The target is the flagellar assembly factor FliW from Paenibacillus.

Target sequence: MMQIQSQAYGLLEVEEEQIYSFEPGILGLTEIKQYALFPMKDTPFYVLHALQDQVSFILLPSHEVVENYSFRIPEDIISLMEISSPEDVGVMLIVNIQEENLYVNLMAPVLLAPHSRKGCQYVIKDQEFPIRHPLQVKEGK

Starting minibinder: SLSLFERFYLLLEQTDNPFVIVEEVAVTAKENPEDGDRLIEMAKDFYKENGDIRKLRIFLRILRVAQ

Predicted structure:
Amino acid sequence: MMQIQSQAYGLLEVEEEQIYSFEPGILGLTEIKQYALFPMKDTPFYVLHALQDQVSFILLPSHEVVENYSFRIPEDIISLMEISSPEDVGVMLIVNIQEENLYVNLMAPVLLAPHSRKGCQYVIKDQEFPIRHPLQVKEGK
Amino acid sequence: SLSLFERFYLLLEQTDNPFVIVEEVAVTAKENPEDGDRLIEMAKDFYKENGDIRKLRIFLRILRVAQ
């Protein structure tokens, strides 16, 4: 059992299956190779927290935000993350706060492969998705 | 020992992270919706008393997504 002393979240207990290797790393933070994924209880949010840094992200699964969000994952990413089927990858959106409002980044989702314990941030170039999509309450949620 | 409400008040004083506050509300509301509602009012009152309108607005927006 590993522990993270998080300034933002306090003491976090990490199980091995929560740890994801990021190769390449998240944009602008390529030196950070390992993150732990934590669900925020009884909410749709997750925390992706660096193992040995205070860097963290709030993630939302894409299906909590948008219904028609699809894109092709390139073969090199499929190989890197050892994805064998679409159900083996979690598509997560980074949540940002700007001027008292919440936004998600639809242009560069974070992909998580729980079977291989690998993650990456994929920049979608062949479709026009916004970097700052307003986060709205989803009907039926 | 501290009550649920005393622990929540200390949490409000200890963190600037609104996601942590919303998580505690969500956990409490799952077990007892009336207690969850009371925690929401405590958080709103706390931010108002401290003059922290920015944090109040962010809290409410995160809370709306979490519900």
């Amino acid at each position: 059992m590993m522990q993270i002393q998080s300034q933002a979240y306090g003491l976090l207990e990490v199980e091995e299956e929560q740890i994801y290797s990021f190769e390449p790393g998240i944009l602008g933070l390529t030196e950070i190779k390992q993150y732990a994924l934590f669900p925020m209880k009884d909410t749709p949010f997750y925390v992706l927290h660096a193992l040995q840094d205070q860097v963290s992200f709030i993630l939302l699964p894409s299906h909590e935000v948008v219904e028609n969000y699809s894109f092709r994952i390139p073969e090199d990413i499929i190989s890197l993350m050892e994805i064998s089927s679409p159900e083996d990858v979690g598509v997560m959106l980074i949540v940002n706060i700007q001027e008292e409002n919440l936004y998600v980044n639809l242009m560069a989702p974070v992909l998580l492969a729980p079977h291989s314990r690998k993650g990456c941030q994929y920049v979608i170039k062949d479709q026009e998705f916004p970097i700052r999509h307003p986060l709205q309450v989803k009907e039926g949620k | 020992s501290l009550s649920l409400f005393e622990r929540f008040y200390l949490l409000l004083e200890q963190t600037d992270n609104p996601f942590v506050i919303v998580e505690e509300v969500a956990v409490t509301a799952k077990e007892n919706p009336e207690d969850g509602d009371r925690l929401i009012e405590m958080a709103k009152d706390f931010y108002k008393e401290n003059g922290d309108i920015r944090k109040l607005r962010i809290f409410l927006r995160i809370l709306r997504v979490a519900q």

All structures and binding outcomes here are computed predictions, not measurements.

## Mutant 1: position 27

Changing the binder's valine 27 to glutamate is predicted to diminish binding. Both side chains rest against FliW's Lys41, but glutamate forms no salt bridge with it, so the charge may bring little in return. The starting sequence remains the working design.

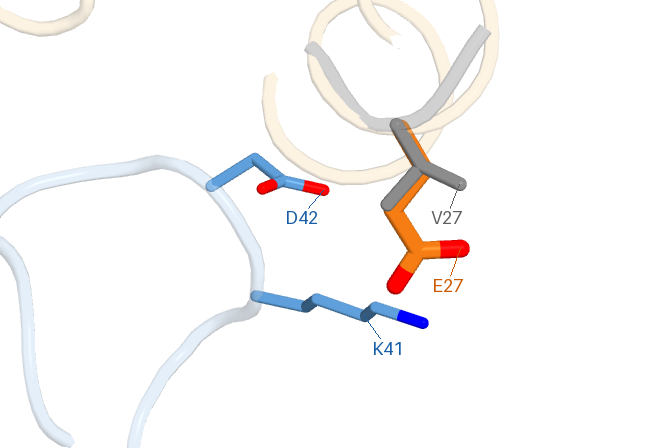
Valine 27 (gray) to glutamate (orange), with FliW's Lys41 and Asp42 in blue. Each close-up shows one of several predicted models, with close polar atoms joined by dashes; the text follows the consensus of the predictions, so the two can differ.

## Mutant 2: position 20

With valine 20 to isoleucine, predicted affinity is far lower. Valine, on the binder's second helix, touches FliW's Tyr9, while the mutant cannot be placed reliably. The contacts do not explain why one extra carbon costs so much.

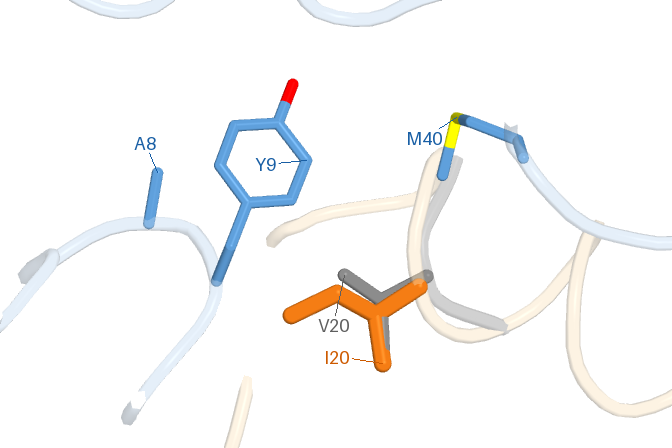
Valine 20 to isoleucine, overlaid on the earlier pose near FliW's Tyr9.

## Mutant 3: positions 27, 57, 61, 65

Combining valine 27 to glutamate, arginines 57 and 61 to lysine, and valine 65 to isoleucine is expected to reduce affinity. The lysines preserve the polar links to FliW's Glu100 and Asn101, but position 65 loses its backbone hydrogen bond to FliW's Lys141. Glu27, unfavorable alone, may also contribute.

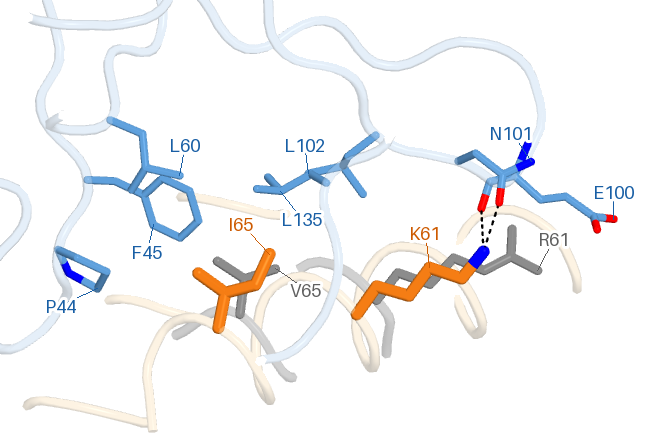
Valine 65 to isoleucine and arginine 61 to lysine, with FliW's Phe45, Glu100 and Asn101.

## Mutant 4: positions 17, 19, 30, 61

This mutant takes asparagine 17 to aspartate, phenylalanine 19 to tyrosine, lysine 30 to arginine and arginine 61 to glutamate. The predicted effect is strongly negative, and no dependable complex emerges. Arg61 lies against FliW's Glu100, which could repel a glutamate, though no replacement is tested separately.

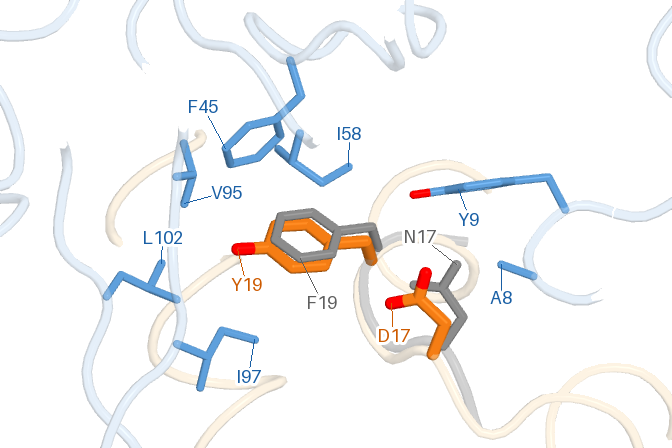
Phenylalanine 19 to tyrosine and asparagine 17 to aspartate, overlaid near FliW's Tyr9 and Phe45.

## Mutant 5: position 19

Switching phenylalanine 19 to glutamine is expected to give a much weaker binder. The ring nestles among FliW's Met40, Phe45 and Ile58, and without it the binder's placement becomes uncertain. A polar amide probably suits this greasy patch poorly.

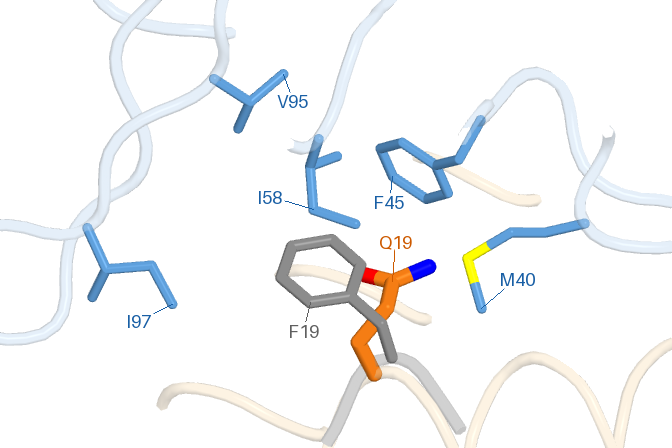
Phenylalanine 19 to glutamine, overlaid near FliW's Met40, Phe45 and Ile58.

## Mutant 6: position 17

Asparagine 17 to arginine is predicted to diminish binding sharply. From a binder loop, asparagine hydrogen-bonds to the backbone of FliW's Ala8. The mutant has no clear binding mode, perhaps because arginine is too long for that close approach.

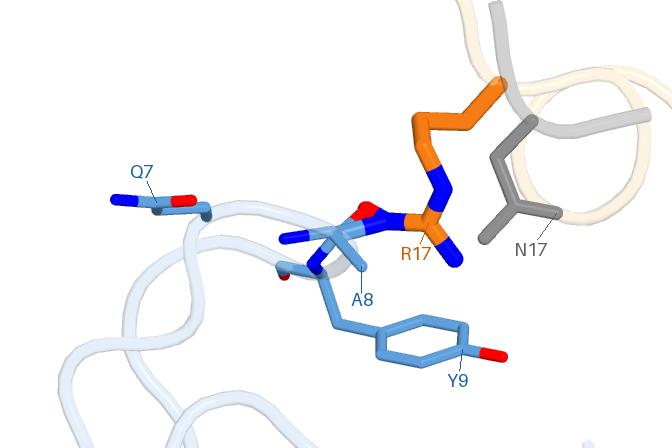
Asparagine 17 to arginine, beside FliW's Gln7, Ala8 and Tyr9.

## Mutant 7: positions 20, 23, 66, 67

Valine 20 to isoleucine joins glutamate 23 to tryptophan, alanine 66 to leucine and glutamine 67 to tryptophan. Predicted affinity is much lower, with no trustworthy arrangement. All four add bulk, and Glu23's hydrogen bond to the backbone of FliW's Lys41 may be lost, but Ile20 alone could explain the drop.

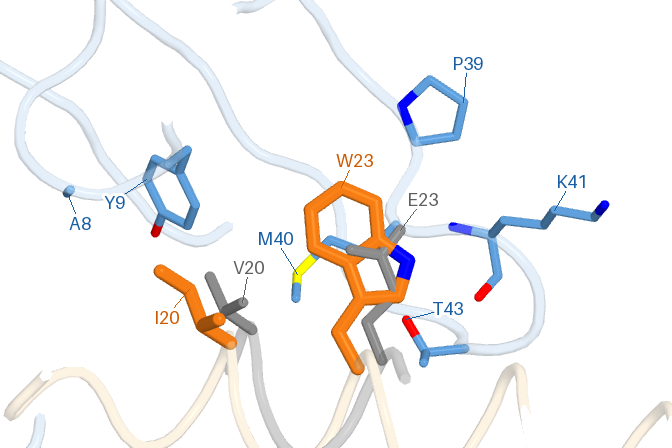
Glutamate 23 to tryptophan and valine 20 to isoleucine, with FliW's Tyr9, Met40 and Lys41.

## Mutant 8: position 67

Alone, glutamine 67 to tryptophan has a negative predicted effect. The binder's terminal glutamine only grazes FliW's Lys141, and tryptophan finds no lasting partner, probably leaving its large ring exposed.

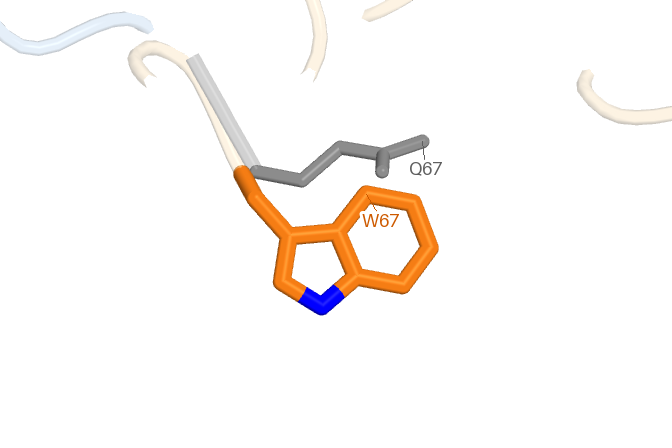
Glutamine 67 to tryptophan, with no FliW residue close enough to draw.

## Mutant 9: positions 23, 62, 64, 66

Together, glutamate 23 to arginine, isoleucine 62 to tryptophan, arginine 64 to tyrosine and alanine 66 to lysine are expected to reduce affinity greatly. Ile62 fits against FliW's Phe45 and Leu102, where tryptophan may be too large, and Arg23 could repel FliW's Lys41. Without a reliable structure, both ideas remain guesses.

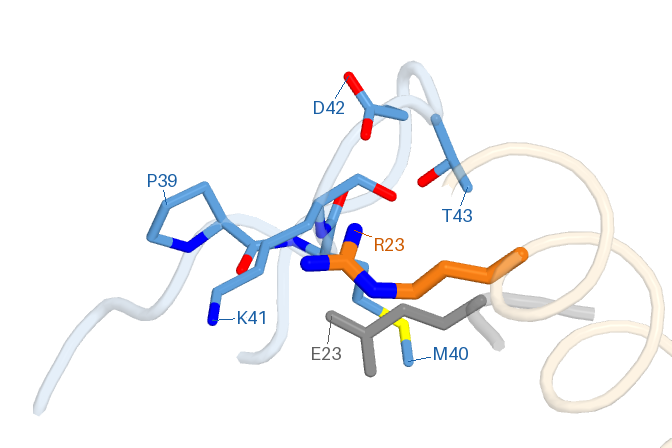
Glutamate 23 to arginine, overlaid near FliW's Met40, Lys41 and Asp42.

## Mutant 10: positions 19, 20, 23, 58

Here the replacements are phenylalanine 19 to valine, valine 20 to tryptophan, glutamate 23 to methionine and isoleucine 58 to arginine. The mutant is expected to be a far weaker binder and has no convincing fit. The binder's Phe19 and Ile58 both cover hydrophobic surface, the latter at FliW's Ile97, so shrinking one and charging the other plausibly contributes.

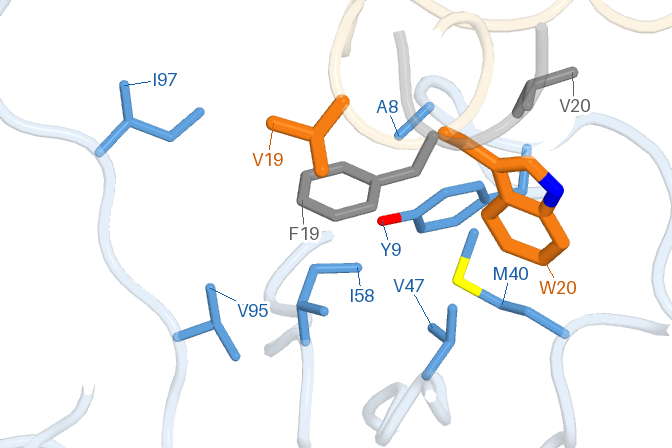
Valine 20 to tryptophan and phenylalanine 19 to valine, with FliW's Tyr9, Met40 and Ile97.

## Mutant 11: position 15

Threonine 15 to serine is predicted to boost binding. This loop threonine only brushes FliW's Ala8, serine makes no steady contact, and the binder's Asn17 stops leaning on FliW's Tyr9. These contacts do not explain the gain. The Ser15 mutant becomes the working design.

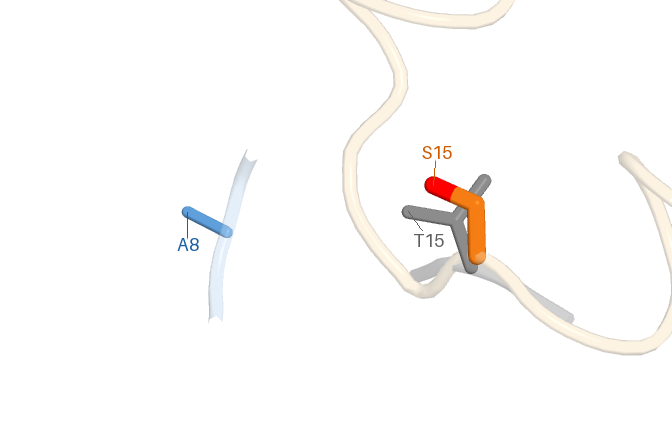
Threonine 15 to serine, near FliW's Ala8.

## Mutant 12: positions 19, 20, 23, 26

With phenylalanine 19 to asparagine, valine 20 to arginine, glutamate 23 to aspartate and alanine 26 to leucine, predicted affinity is far lower. The complex is poorly defined. Phe19, which also reaches FliW's Ile97 in the working design, again gives way to an amide, and that alone might suffice.

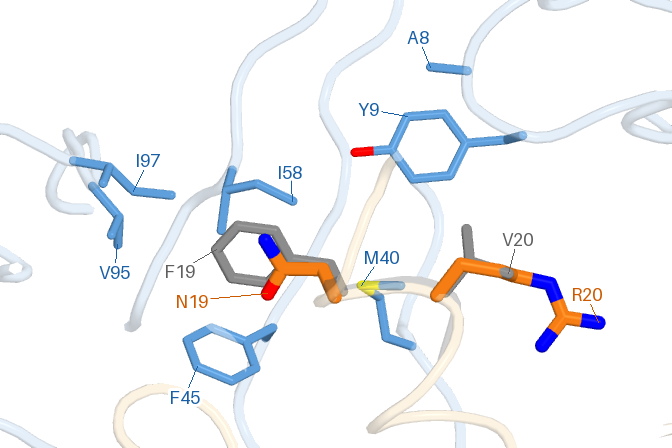
Phenylalanine 19 to asparagine and valine 20 to arginine, overlaid near FliW's Tyr9, Met40 and Phe45.

## Mutant 13: position 20

Valine 20 to isoleucine, now alongside Ser15, leaves predicted affinity essentially unchanged. Isoleucine keeps the contact with FliW's Tyr9, and the binder's Val65 picks up FliW's Leu60. The contrast with mutant 2 suggests that tolerance here depends on the nearby loop. The working design keeps valine.

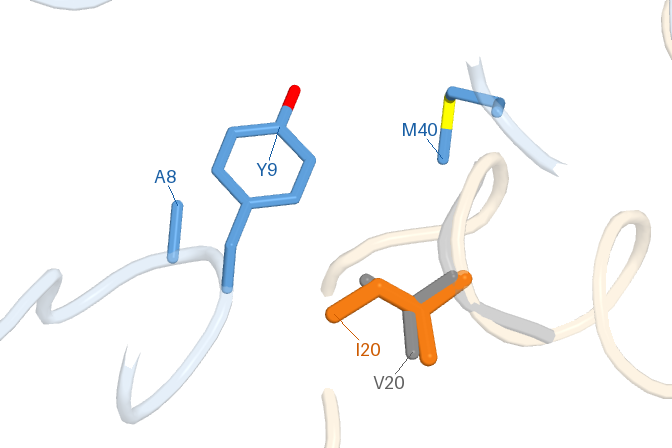
Valine 20 to isoleucine, with FliW's Ala8, Tyr9 and Met40.

## Mutant 14: position 26

Changing alanine 26 to methionine is expected to enhance affinity. Alanine touches only FliW's Asp42, whereas the longer, flexible methionine also reaches the neighboring Thr43, probably covering more surface. Met26 enters the working design.

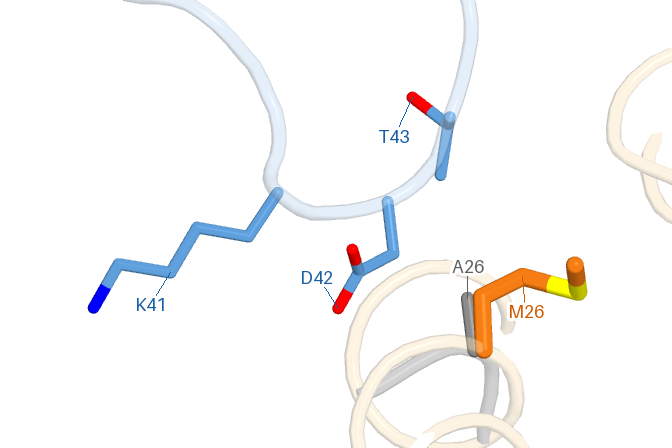
Alanine 26 to methionine, with FliW's Lys41, Asp42 and Thr43.

## Mutant 15: positions 19, 23, 57, 61

For phenylalanine 19 to tryptophan, glutamate 23 to tryptophan, arginine 57 to lysine and arginine 61 to tyrosine, the predicted effect is strongly negative. No credible placement is found. The larger rings may crowd the interface while sacrificing the hydrogen bonds from Glu23 and Arg61 to FliW's backbone.

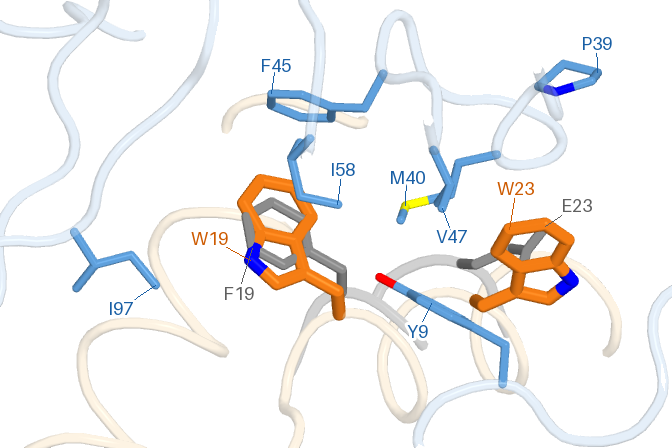
Phenylalanine 19 and glutamate 23 to tryptophan, with FliW's Met40, Phe45 and Ile58.

## Mutant 16: positions 17, 19, 57, 65

Asparagine 17 to leucine, phenylalanine 19 to isoleucine, arginine 57 to asparagine and valine 65 to phenylalanine are together predicted to diminish binding greatly. Phe65 reaches further across FliW, adding Pro44 and Leu60 among others. However, the binder loses its hydrogen bond to FliW's Ala8, position 19's contact with FliW's Ile97, and the salt bridge to FliW's Glu100, now just a hydrogen bond. Broader contact apparently does not ensure a better fit.

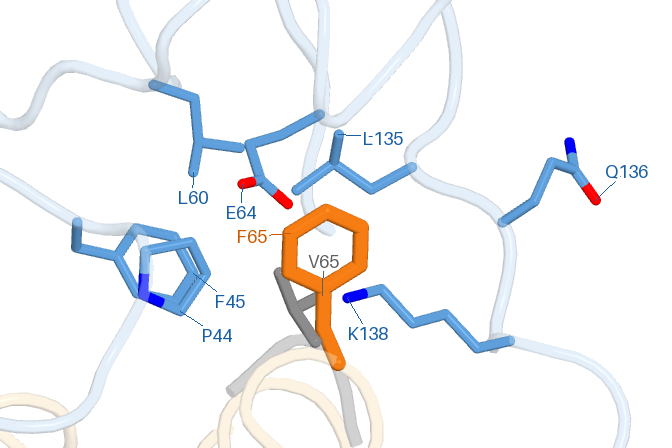
Valine 65 to phenylalanine, with FliW's Pro44, Phe45, Leu60 and Leu135.

## Mutant 17: positions 3, 10, 26, 64

This mutant combines serine 3 to threonine, leucine 10 to lysine, methionine 26 to alanine and arginine 64 to lysine, and is expected to be a stronger binder. Lys64 settles against FliW's Val137, whereas the working design's arginine only skims FliW's Lys138 and Lys141. Ala26 gives up FliW's Thr43, and positions 3 and 10, on the first helix, remain off the interface. No single replacement can take the credit, and all four are kept.

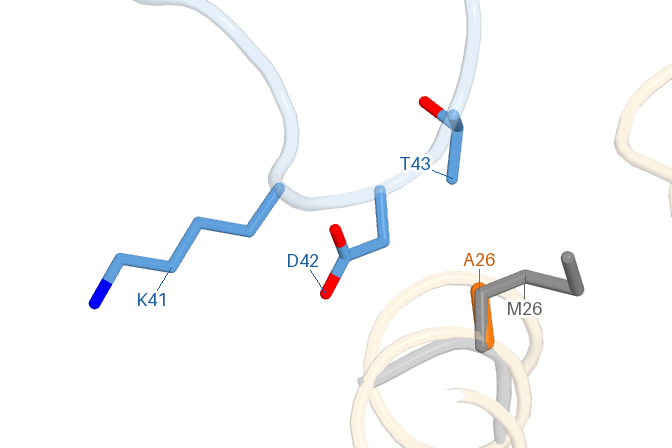
Methionine 26 to alanine, with FliW's Lys41, Asp42 and Thr43.

## What FliW wants from a binder

Mutant 17 is the best design overall, with predicted affinity far higher than at the start. Its net changes are Thr3, Lys10, Ser15 and Lys64.

Final sequence: SLTLFERFYKLLEQSDNPFVIVEEVAVTAKENPEDGDRLIEMAKDFYKENGDIRKLRIFLRILKVAQ

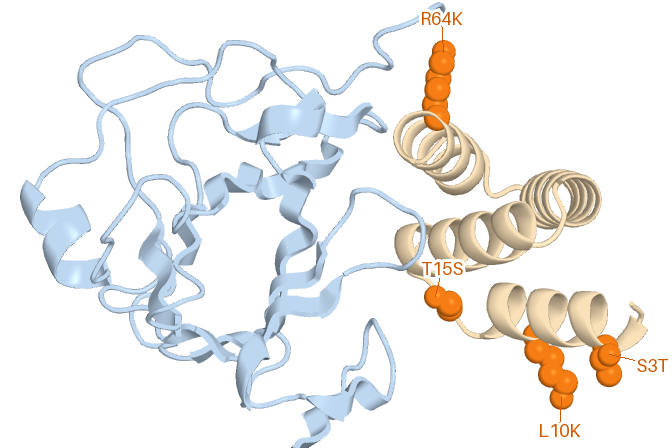
The final complex, with FliW pale blue, the binder pale orange and side chains that differ from the start as orange spheres.

The predictions favor a hydrophobic center: phenylalanine at binder position 19 against FliW's Met40, Phe45, Ile58 and Ile97, supported by aliphatic side chains at binder positions 20, 58, 62 and 65. Around it, the favored designs keep Asn17, Glu23 and Arg61 for hydrogen bonds to FliW's backbone, and Lys30 and Arg57 for salt bridges to FliW's Asp42 and Glu100. Several of these positions change only in combination, so their individual importance is inferred.

At the binder's edges, the predictions favor serine at 15 and accommodate lysine at 64 and either alanine or methionine at 26, with methionine ahead in the direct comparison. They argue against a polar amide at 19, arginine at 17, glutamate at 27, tryptophan at 67, and adding several bulky side chains to the interface at once.